The site on MutT, an 8-oxo-dGTP diphosphatase from Marinicella, posed a mixed chemical problem. Aromatic rings and prolines lay among histidines, glutamines and glutamates, so an antibody Fv had to cover nonpolar surface without stranding the polar groups beside it. Every structure and binding outcome here was computed, not measured.

Target: MPRSLDLSKGPVIEVVVLVLENHQGDVLITQRKADAHLANYWEFPGGKVESGENLSQALKRECIEEIDHAPNRVEHILTLNHEYPSRTVRIQVFHEISTHPKVKPIESQSMKWVPFDELQHHQLPPANTPILEYLHKRNKNQNHQTN

Starting Fv: VH: QVQLQESGAELVRPGASVKLSCKASGYIFTYSFINWVKQRPGQGLEWIGNIDPDNGGTNYNQKFKDKATLTVDKSSNTAYIQLSSPTSEDSAVYYCTRIFLGINYWGQGTTLTVSA VL: DIQLTQSPALMSASPGEKVTMTCSASSSVNYMYWYQQKPRSSPKPWIYLTSKLASGVPARFSGSGSGTSYSLTISSMEAEDAATYYCQQEFDLPLTFGGGTKLELK

Folding the sequences together gives this model.
């Protein structure tokens, strides 16, 4: 953990998410179940860091549980903090490019591979909008450089 | 040129079911949720619900659960709201919206008048 | 349900005046969204993620706040800014809007 818990502001809830990209440049998103909070919304695979885990361990556990994927050679690309009266939710965003990922929707109602250019049309929880903005900006820079 | 084209104004009698439409163009219809919002004359905005056009999954504001039914037709890129047993309290402008980068963009609205 | 209360319901401002209107949430949200609506027109996205301006919104507009207290500010009123402004939360379903602040040119 890069920072100890600040009890004056309440606990920090660490969350890890994976932006899993395939060789075509598409990103995996999963759909929340119809009976979940914010039902049917789309999201990146991930979840809360549990007691005793570091970020890498949590990311691996969540990705295996949710999509049957063990992350490999990930890059930490973004940290987001969302302040609430009783807690801070910190989202640690990791990126992986995987040539032949074999994934399945274990805990979600559906999943799909979406070109970076089309992610912006999807309904994700508002806390994830900065991830979409970051990826959109990053994709435009990469397209510019590869040309 | 993303557009949400809503159906024209409607005048209906109380109790006569009505179905309003919202035709989308300029993007892949199944990617974006369609929200429906009601605005009564001189009053604020009320969220009715949304629908995922890909699989038809819905969320409803409990207030409208027994009033509104949201559906889509993927072949025509059109979302619908059906209002059951309309009363004068249902007279309003009905908007559809779609999302882009977490921002809702609105159609032009359909005025529904329920006359006595 | 998260209730949003906008204040004032009605206000007037002369060209060049600073305008501030508020939106209070009944419980904490993560972001506030603002829409501008003129007569016979649909609402337009104006401010998103509390402080970011939607495309085409003049730089004289700003948004701020956190938790339950949010505001929209116009640094210098212009005639075209006369409109009704609505706040919205997307933290929990049902999505909810404030009652609106009608801003008139004086």
């Amino acid at each position: 953990m890069p920072r100890s818990l600040d009890l004056s502001k309440g606990p920090v809830i660490e969350v890890v998410v994976l932006v899993l990209e395939n060789h075509q440049g598409d990103v995996l998103i999963t759909q929340r179940k119809a009976d979940a909070h914010l039902a049917n919304y789309w999201e990146f695979p991930g979840g809360k860091v549990e007691s005793g885990e570091n970020l890498s361990q949590a990311l691996k556990r969540e990705c295996i549980e949710e999509i049957d994927h063990a992350p490999n050679r990930v890059e930490h690309i973004l940290t987001l903090n969302h302040e609430y009266p009783s807690r801070t939710v910190r989202i640690q965003v990791f990126h992986e490019i995987s040539t032949h990922p074999k994934v399945k929707p274990i805990e979600s109602q559906s999943m799909k591979w979406v070109p970076f250019d089309e992610l912006q049309h999807h309904q994700l929880p508002p806390a994830n909008t900065p991830i979409l903005e970051y990826l959109h900006k990053r994709n435009k820079n990469q397209n510019h450089q590869t040309n | 040129q993303v557009q949400l084209q809503e159906s024209g104004a409607e005048l209906v009698r109380p109790g006569a079911s009505v179905k309003l439409s919202c035709k989308a163009s300029g993007y892949i219809f199944t990617y974006s949720f369609i929200n429906w919002v009601k605005q009564r004359p001189g009053q604020g905005l009320e969220w009715i619900g949304n629908i995922d056009p890909d699989n038809g999954g819905t969320n409803y504001n409990q207030k409208f659960k027994d009033k509104a039914t949201l559906t889509v037709d993927k072949s025509s890129n059109t979302a619908y709201i059906q209002l059951s047993s309309p009363t004068s309290e249902d007279s309003a402008v009905y908007y559809c919206t779609r999302i882009f980068l977490g921002i809702n963009y609105w159609g032009q609205g359909t005025t529904l008048t329920v006359s006595a | 349900d998260i209730q949003l209360t906008q204040s004032p319901a009605l206000m007037s401002a002369s060209p060049g005046e600073k305008v501030t209107m508020t939106c209070s949430a009944s419980s904490s949200v993560n972001y506030m969204y603002w829409y501008q609506q003129k007569p016979r027109s649909s609402p337009k996205p104006w401010i998103y993620l509390t402080s970011k301006l939607a495309s085409g919104v003049p730089a004289r507009f700003s948004g701020s706040g956190s938790g339950t207290s949010y505001s929209l500010t116009i640094s210098s009123m212009e005639a075209e800014d006369a409109a009704t402004y609505y706040c919205q939360q997307e933290f929990d379903l049902p999505l909810t809007f404030g009652g609106g602040t009608k801003l008139e040119l004086k």

Numbering is sequential along each chain. Binder residues carry VH or VL, and the others belong to the target. The template was the best design at each point, initially the starting Fv.

## Candidate 1: VH Y31I and N50R

VH Y31 in CDR-H1 lay against E118 and H122, while VH N50 in CDR-H2 grazed Y41. Versus the template, the pair was predicted to bind far worse. No reliable pose emerged, and neither substitution could be blamed individually.

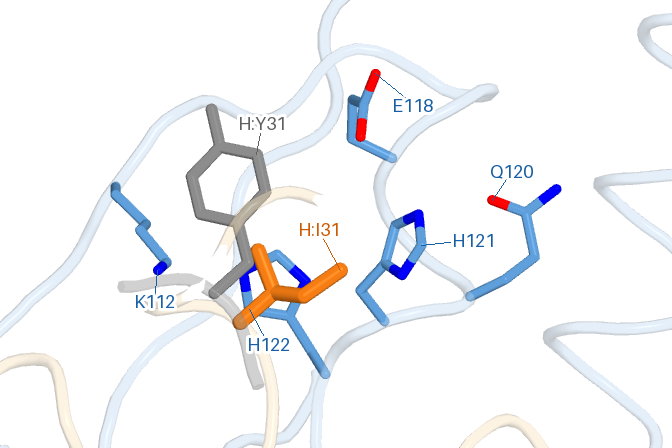
VH Y31I laid onto the earlier pose near E118 and H122, with the old side chain gray, the new one orange and target residues blue. Throughout, dashed lines are the polar contacts of just the one model drawn; the text goes by what most predictions agree on, which may be fewer bonds.

## Candidate 2: VH F33N

VH F33 in CDR-H1 nestled against N40, Y41 and Q123. The calculation gave much weaker binding, with no dependable placement of the Fv. A small amide probably could not replace the ring's broad packing surface.

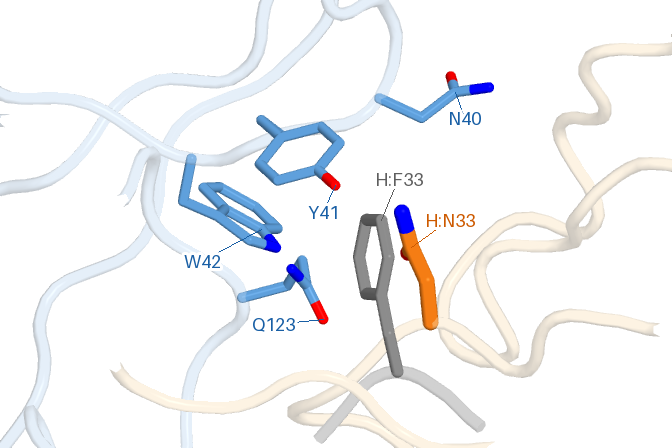
VH F33N beside N40, Y41, W42 and Q123.

## Candidate 3: VH F33P and VL D92S

This pair replaced the same ring and VL D92 in CDR-L3, which hydrogen-bonded to H37. It was expected to weaken binding severely. The pose was again uncertain. Losing the ring might have sufficed, so the serine's effect remained unknown.

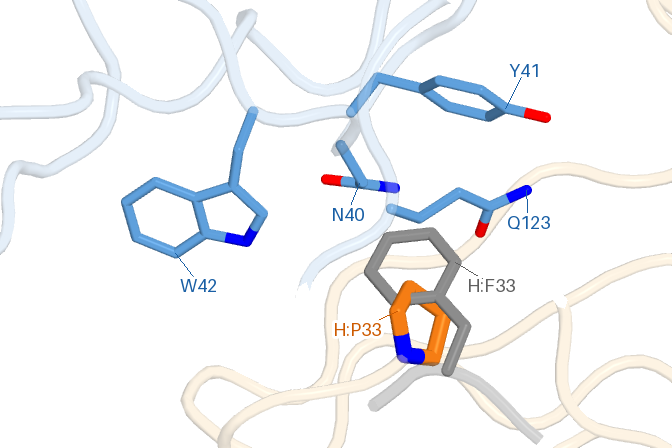
VH F33P beside N40, Y41, W42 and Q123.

## Candidate 4: VL Y48D

VL Y48, a framework residue, hydrogen-bonded to E133. The modelled interface after substitution was far less stable, with no trustworthy pose. Aspartate presumably lacked the reach and hydrogen-bond donor, and brought negative charge toward a glutamate.

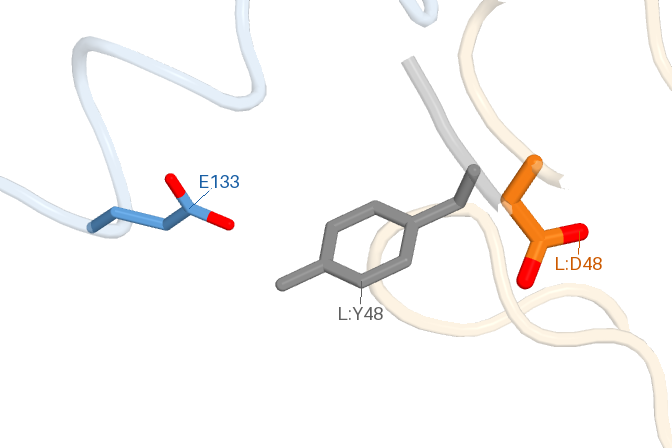
VL Y48D with target E133.

## Candidate 5: VH S32L and VL Y48K

VH S32 in CDR-H1 touched H121 and hydrogen-bonded to its backbone, while VL Y48 bonded to E133. Against the template, predicted binding was much worse. The pose shifted, with leucine lying against H121, H122 and Q123. Lysine found no steady partner despite a charge that might have suited E133. Either lost hydrogen bond could have mattered.

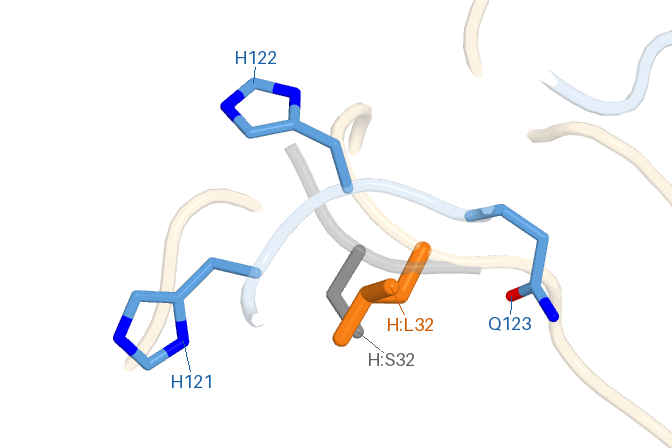
VH S32L beside H121, H122 and Q123.

## Candidate 6: VH N50Y

VH N50 made only glancing contact with Y41. Computed binding with tyrosine was far weaker. The ring packed against Y41 and bonded to the A39 backbone, but VH N59 lost its own bond there. Bulk may have disturbed an existing fit, though this exchange hardly explained so large a loss.

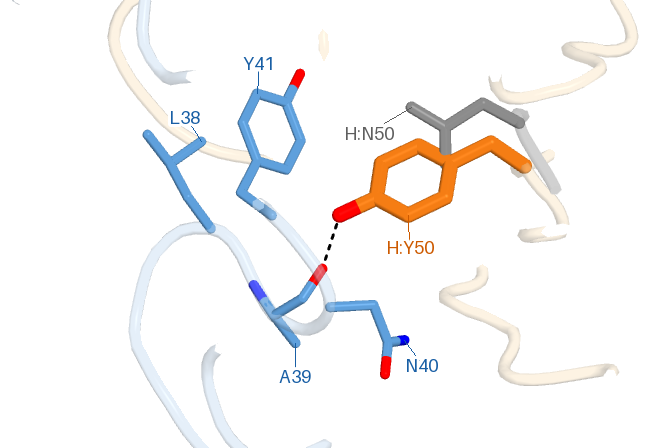
VH N50Y beside L38, A39, N40 and Y41.

## Candidate 7: VL N30D

VL N30 in CDR-L1 rested against Y84. Aspartate was expected to improve binding, and this candidate became the template. It kept that contact and added a hydrogen bond from its backbone to H82. VL Y33 now met P126, and VL E90 packed against and bonded to Y41. The gain probably reflected better seating of VL, since no salt bridge appeared.

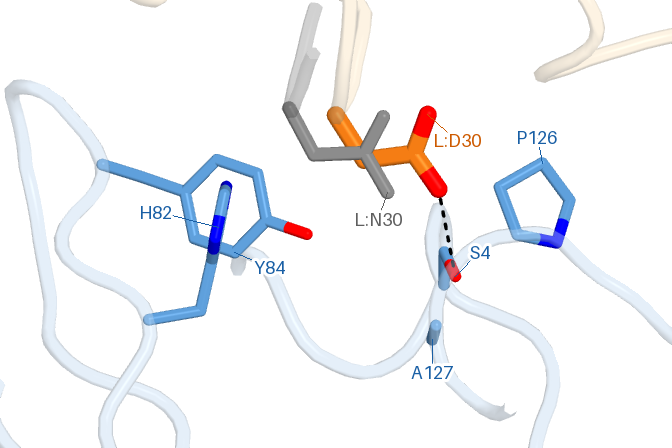
VL N30D near H82, Y84 and P126.

## Candidate 8: VH S32A

The VH S32 hydroxyl bonded to the H121 backbone. Without it, the modelled interface was much less stable. Alanine only brushed H121, and new links from VH D54 to K112 and VH R98 to H121 did not compensate. The hydroxyl apparently helped position this loop.

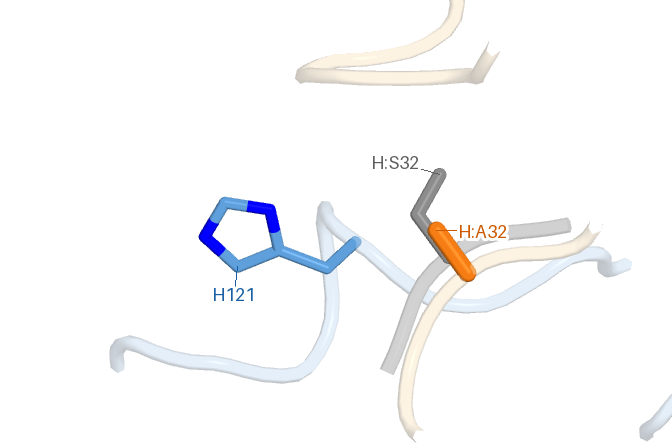
VH S32A with target H121.

## Candidate 9: VH Y31K and S32P

VH Y31 covered E118, H121 and H122, next to the serine's bond to H121. Relative to the template, the pair was predicted to bind far worse. Lysine kept the histidine contacts but missed E118, and proline merely packed against H121. VH L101 also lost its backbone bond to Q120. The missing hydroxyl was again a plausible contributor, though not isolated here.

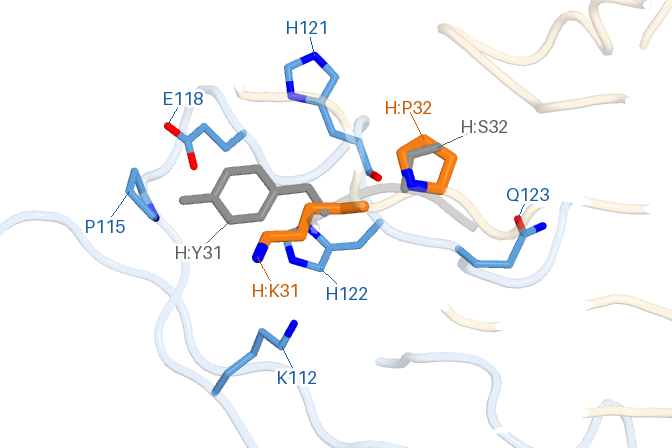
VH Y31K and S32P near E118, H121 and H122.

## Candidate 10: VH D52W and G57T

In CDR-H2, VH D52 hydrogen-bonded to Q31 and VH G57 skimmed N40. The computed result was much weaker binding, without a credible pose. Tryptophan may have crowded a polar contact, but threonine's share could not be separated.

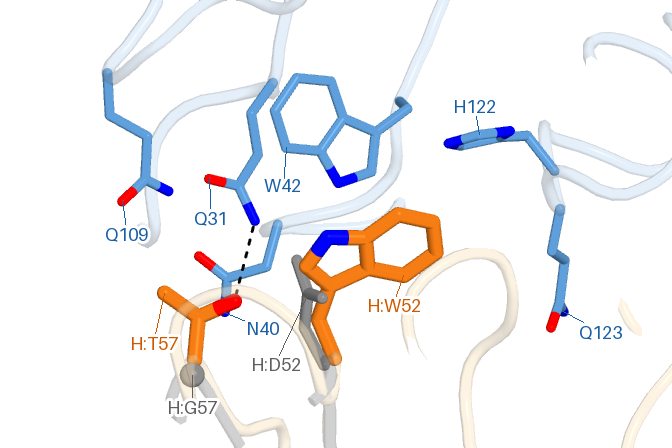
VH D52W and G57T near Q31, N40 and W42.

## Candidate 11: VH G57L and F100Y

VH G57 scarcely reached N40, while VH F100 in CDR-H3 lay against Q120 and H121. The pair was expected to strengthen binding, and both were carried forward. Leucine packed against N40 and Q109. Tyrosine contacted Q120, H122 and Q123 and bonded to the H122 backbone, although VH S32 lost its bond to H121. Either the added packing or the new hydroxyl could have helped.

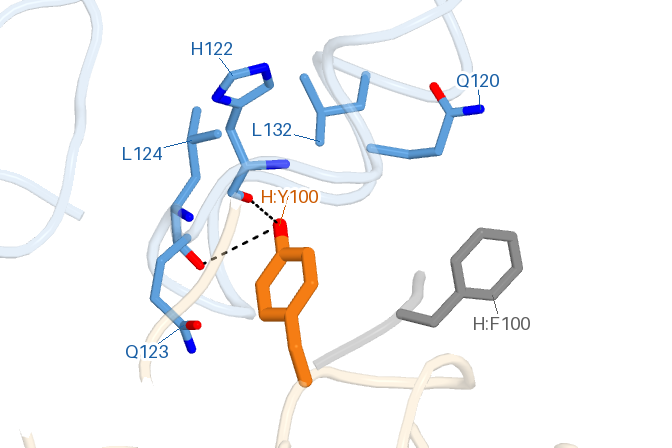
VH F100Y near Q120, H122 and Q123, with the old binder laid onto the new pose.

## Candidate 12: VH I103V

VH I103 in CDR-H3 touched H121. With valine, the modelled interface was about as stable as before, and the template stayed. Valine made no steady contact, and VH Y100 let go of H122 and Q123, suggesting that these contacts were dispensable.

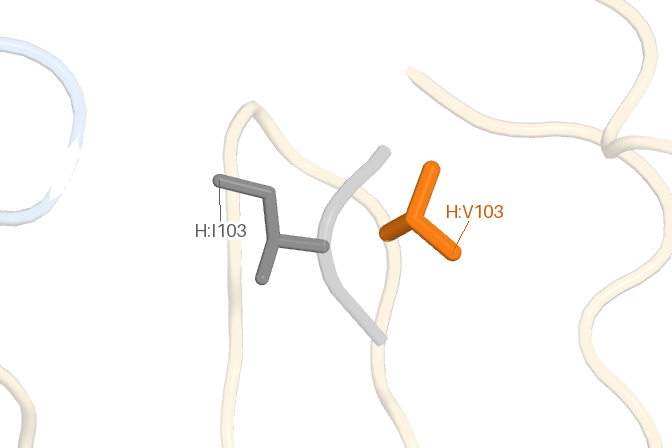
VH I103V, with the old binder laid onto the new pose and no target residue near enough to draw.

## Candidate 13: VH I103Y

The same isoleucine, adjoining H121, was now enlarged. Compared with the template, tyrosine was predicted to bind about equally well and was not kept. It reached Q120 as well as H121, but the position seemed tolerant of size.

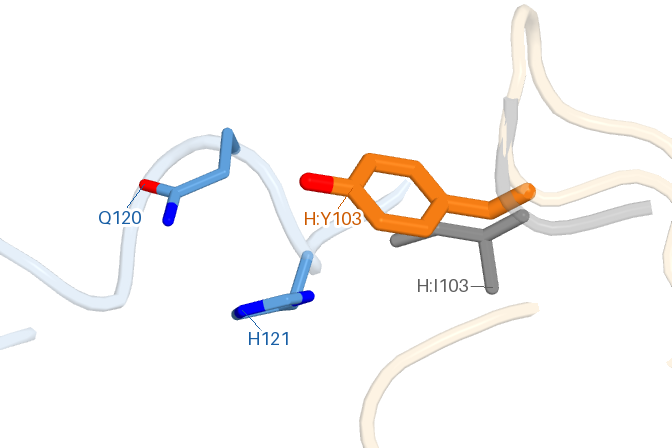
VH I103Y beside Q120 and H121.

## Candidate 14: VH I99V

VH I99 in CDR-H3 hydrogen-bonded to Q123 through its backbone. Computed binding with valine was tighter, making this the template. Valine packed against H122 and Q123. The bonds from VH S32 to H121 and VH L101 to Q120 returned, while others to E118 and Q123 disappeared. The shorter side chain perhaps let the loops settle more favorably against the target backbone.

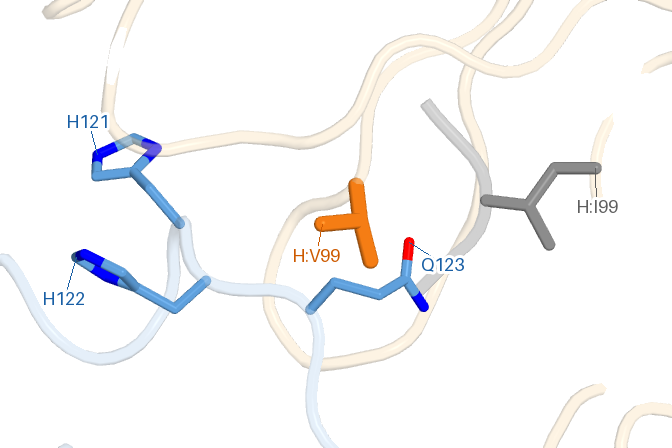
VH I99V near H121, H122 and Q123, with the old binder laid onto the new pose.

## Candidate 15: VH F33Y and VL S28T

VH F33 now contacted N40, Y41, W42 and Q123, while VL S28 in CDR-L1 grazed P85. The pair was expected to weaken binding and was dropped. Tyrosine bonded to Q31 and the N40 backbone but left Y41 and W42, and threonine had no steady contact. Trading aromatic packing for hydrogen bonds was a plausible cause, though untested alone.

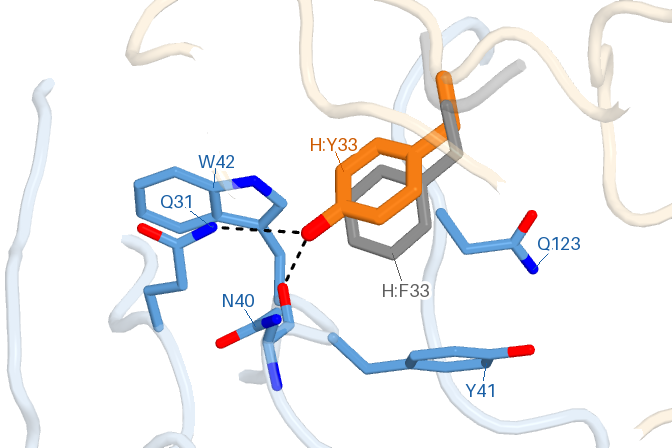
VH F33Y beside Q31, N40, Y41, W42 and Q123.

## What the predictions favored

The best design was candidate 14, carrying VH G57L, I99V and F100Y with VL N30D. It had a confidently modelled interface and was predicted to bind far better than the starting Fv.

Final Fv: VH: QVQLQESGAELVRPGASVKLSCKASGYIFTYSFINWVKQRPGQGLEWIGNIDPDNGLTNYNQKFKDKATLTVDKSSNTAYIQLSSPTSEDSAVYYCTRVYLGINYWGQGTTLTVSA VL: DIQLTQSPALMSASPGEKVTMTCSASSSVDYMYWYQQKPRSSPKPWIYLTSKLASGVPARFSGSGSGTSYSLTISSMEAEDAATYYCQQEFDLPLTFGGGTKLELK

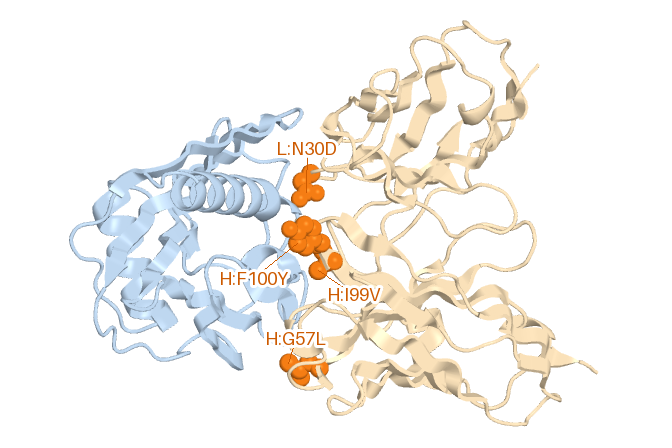
The final complex, target pale blue and binder pale orange, with side chains that differ from the start as orange spheres.

The predictions favored phenylalanine at VH 33 against Y41 and W42, serine at VH 32 for the H121 backbone, and tyrosine at VL 48 facing E133. They preferred valine to isoleucine at VH 99, aspartate to asparagine at VL 30, and, as a pair, leucine at VH 57 with tyrosine at VH 100. VH L101 against Q120 and L132, and the VL K52 salt bridge to E133, also carried the interface but were never varied. VH 103 tolerated smaller and larger side chains. The changes to avoid were removing the VH 33 ring or VH 32 hydroxyl, putting charge at VL 48, and adding bulk at VH 50 or, less certainly, VH 52.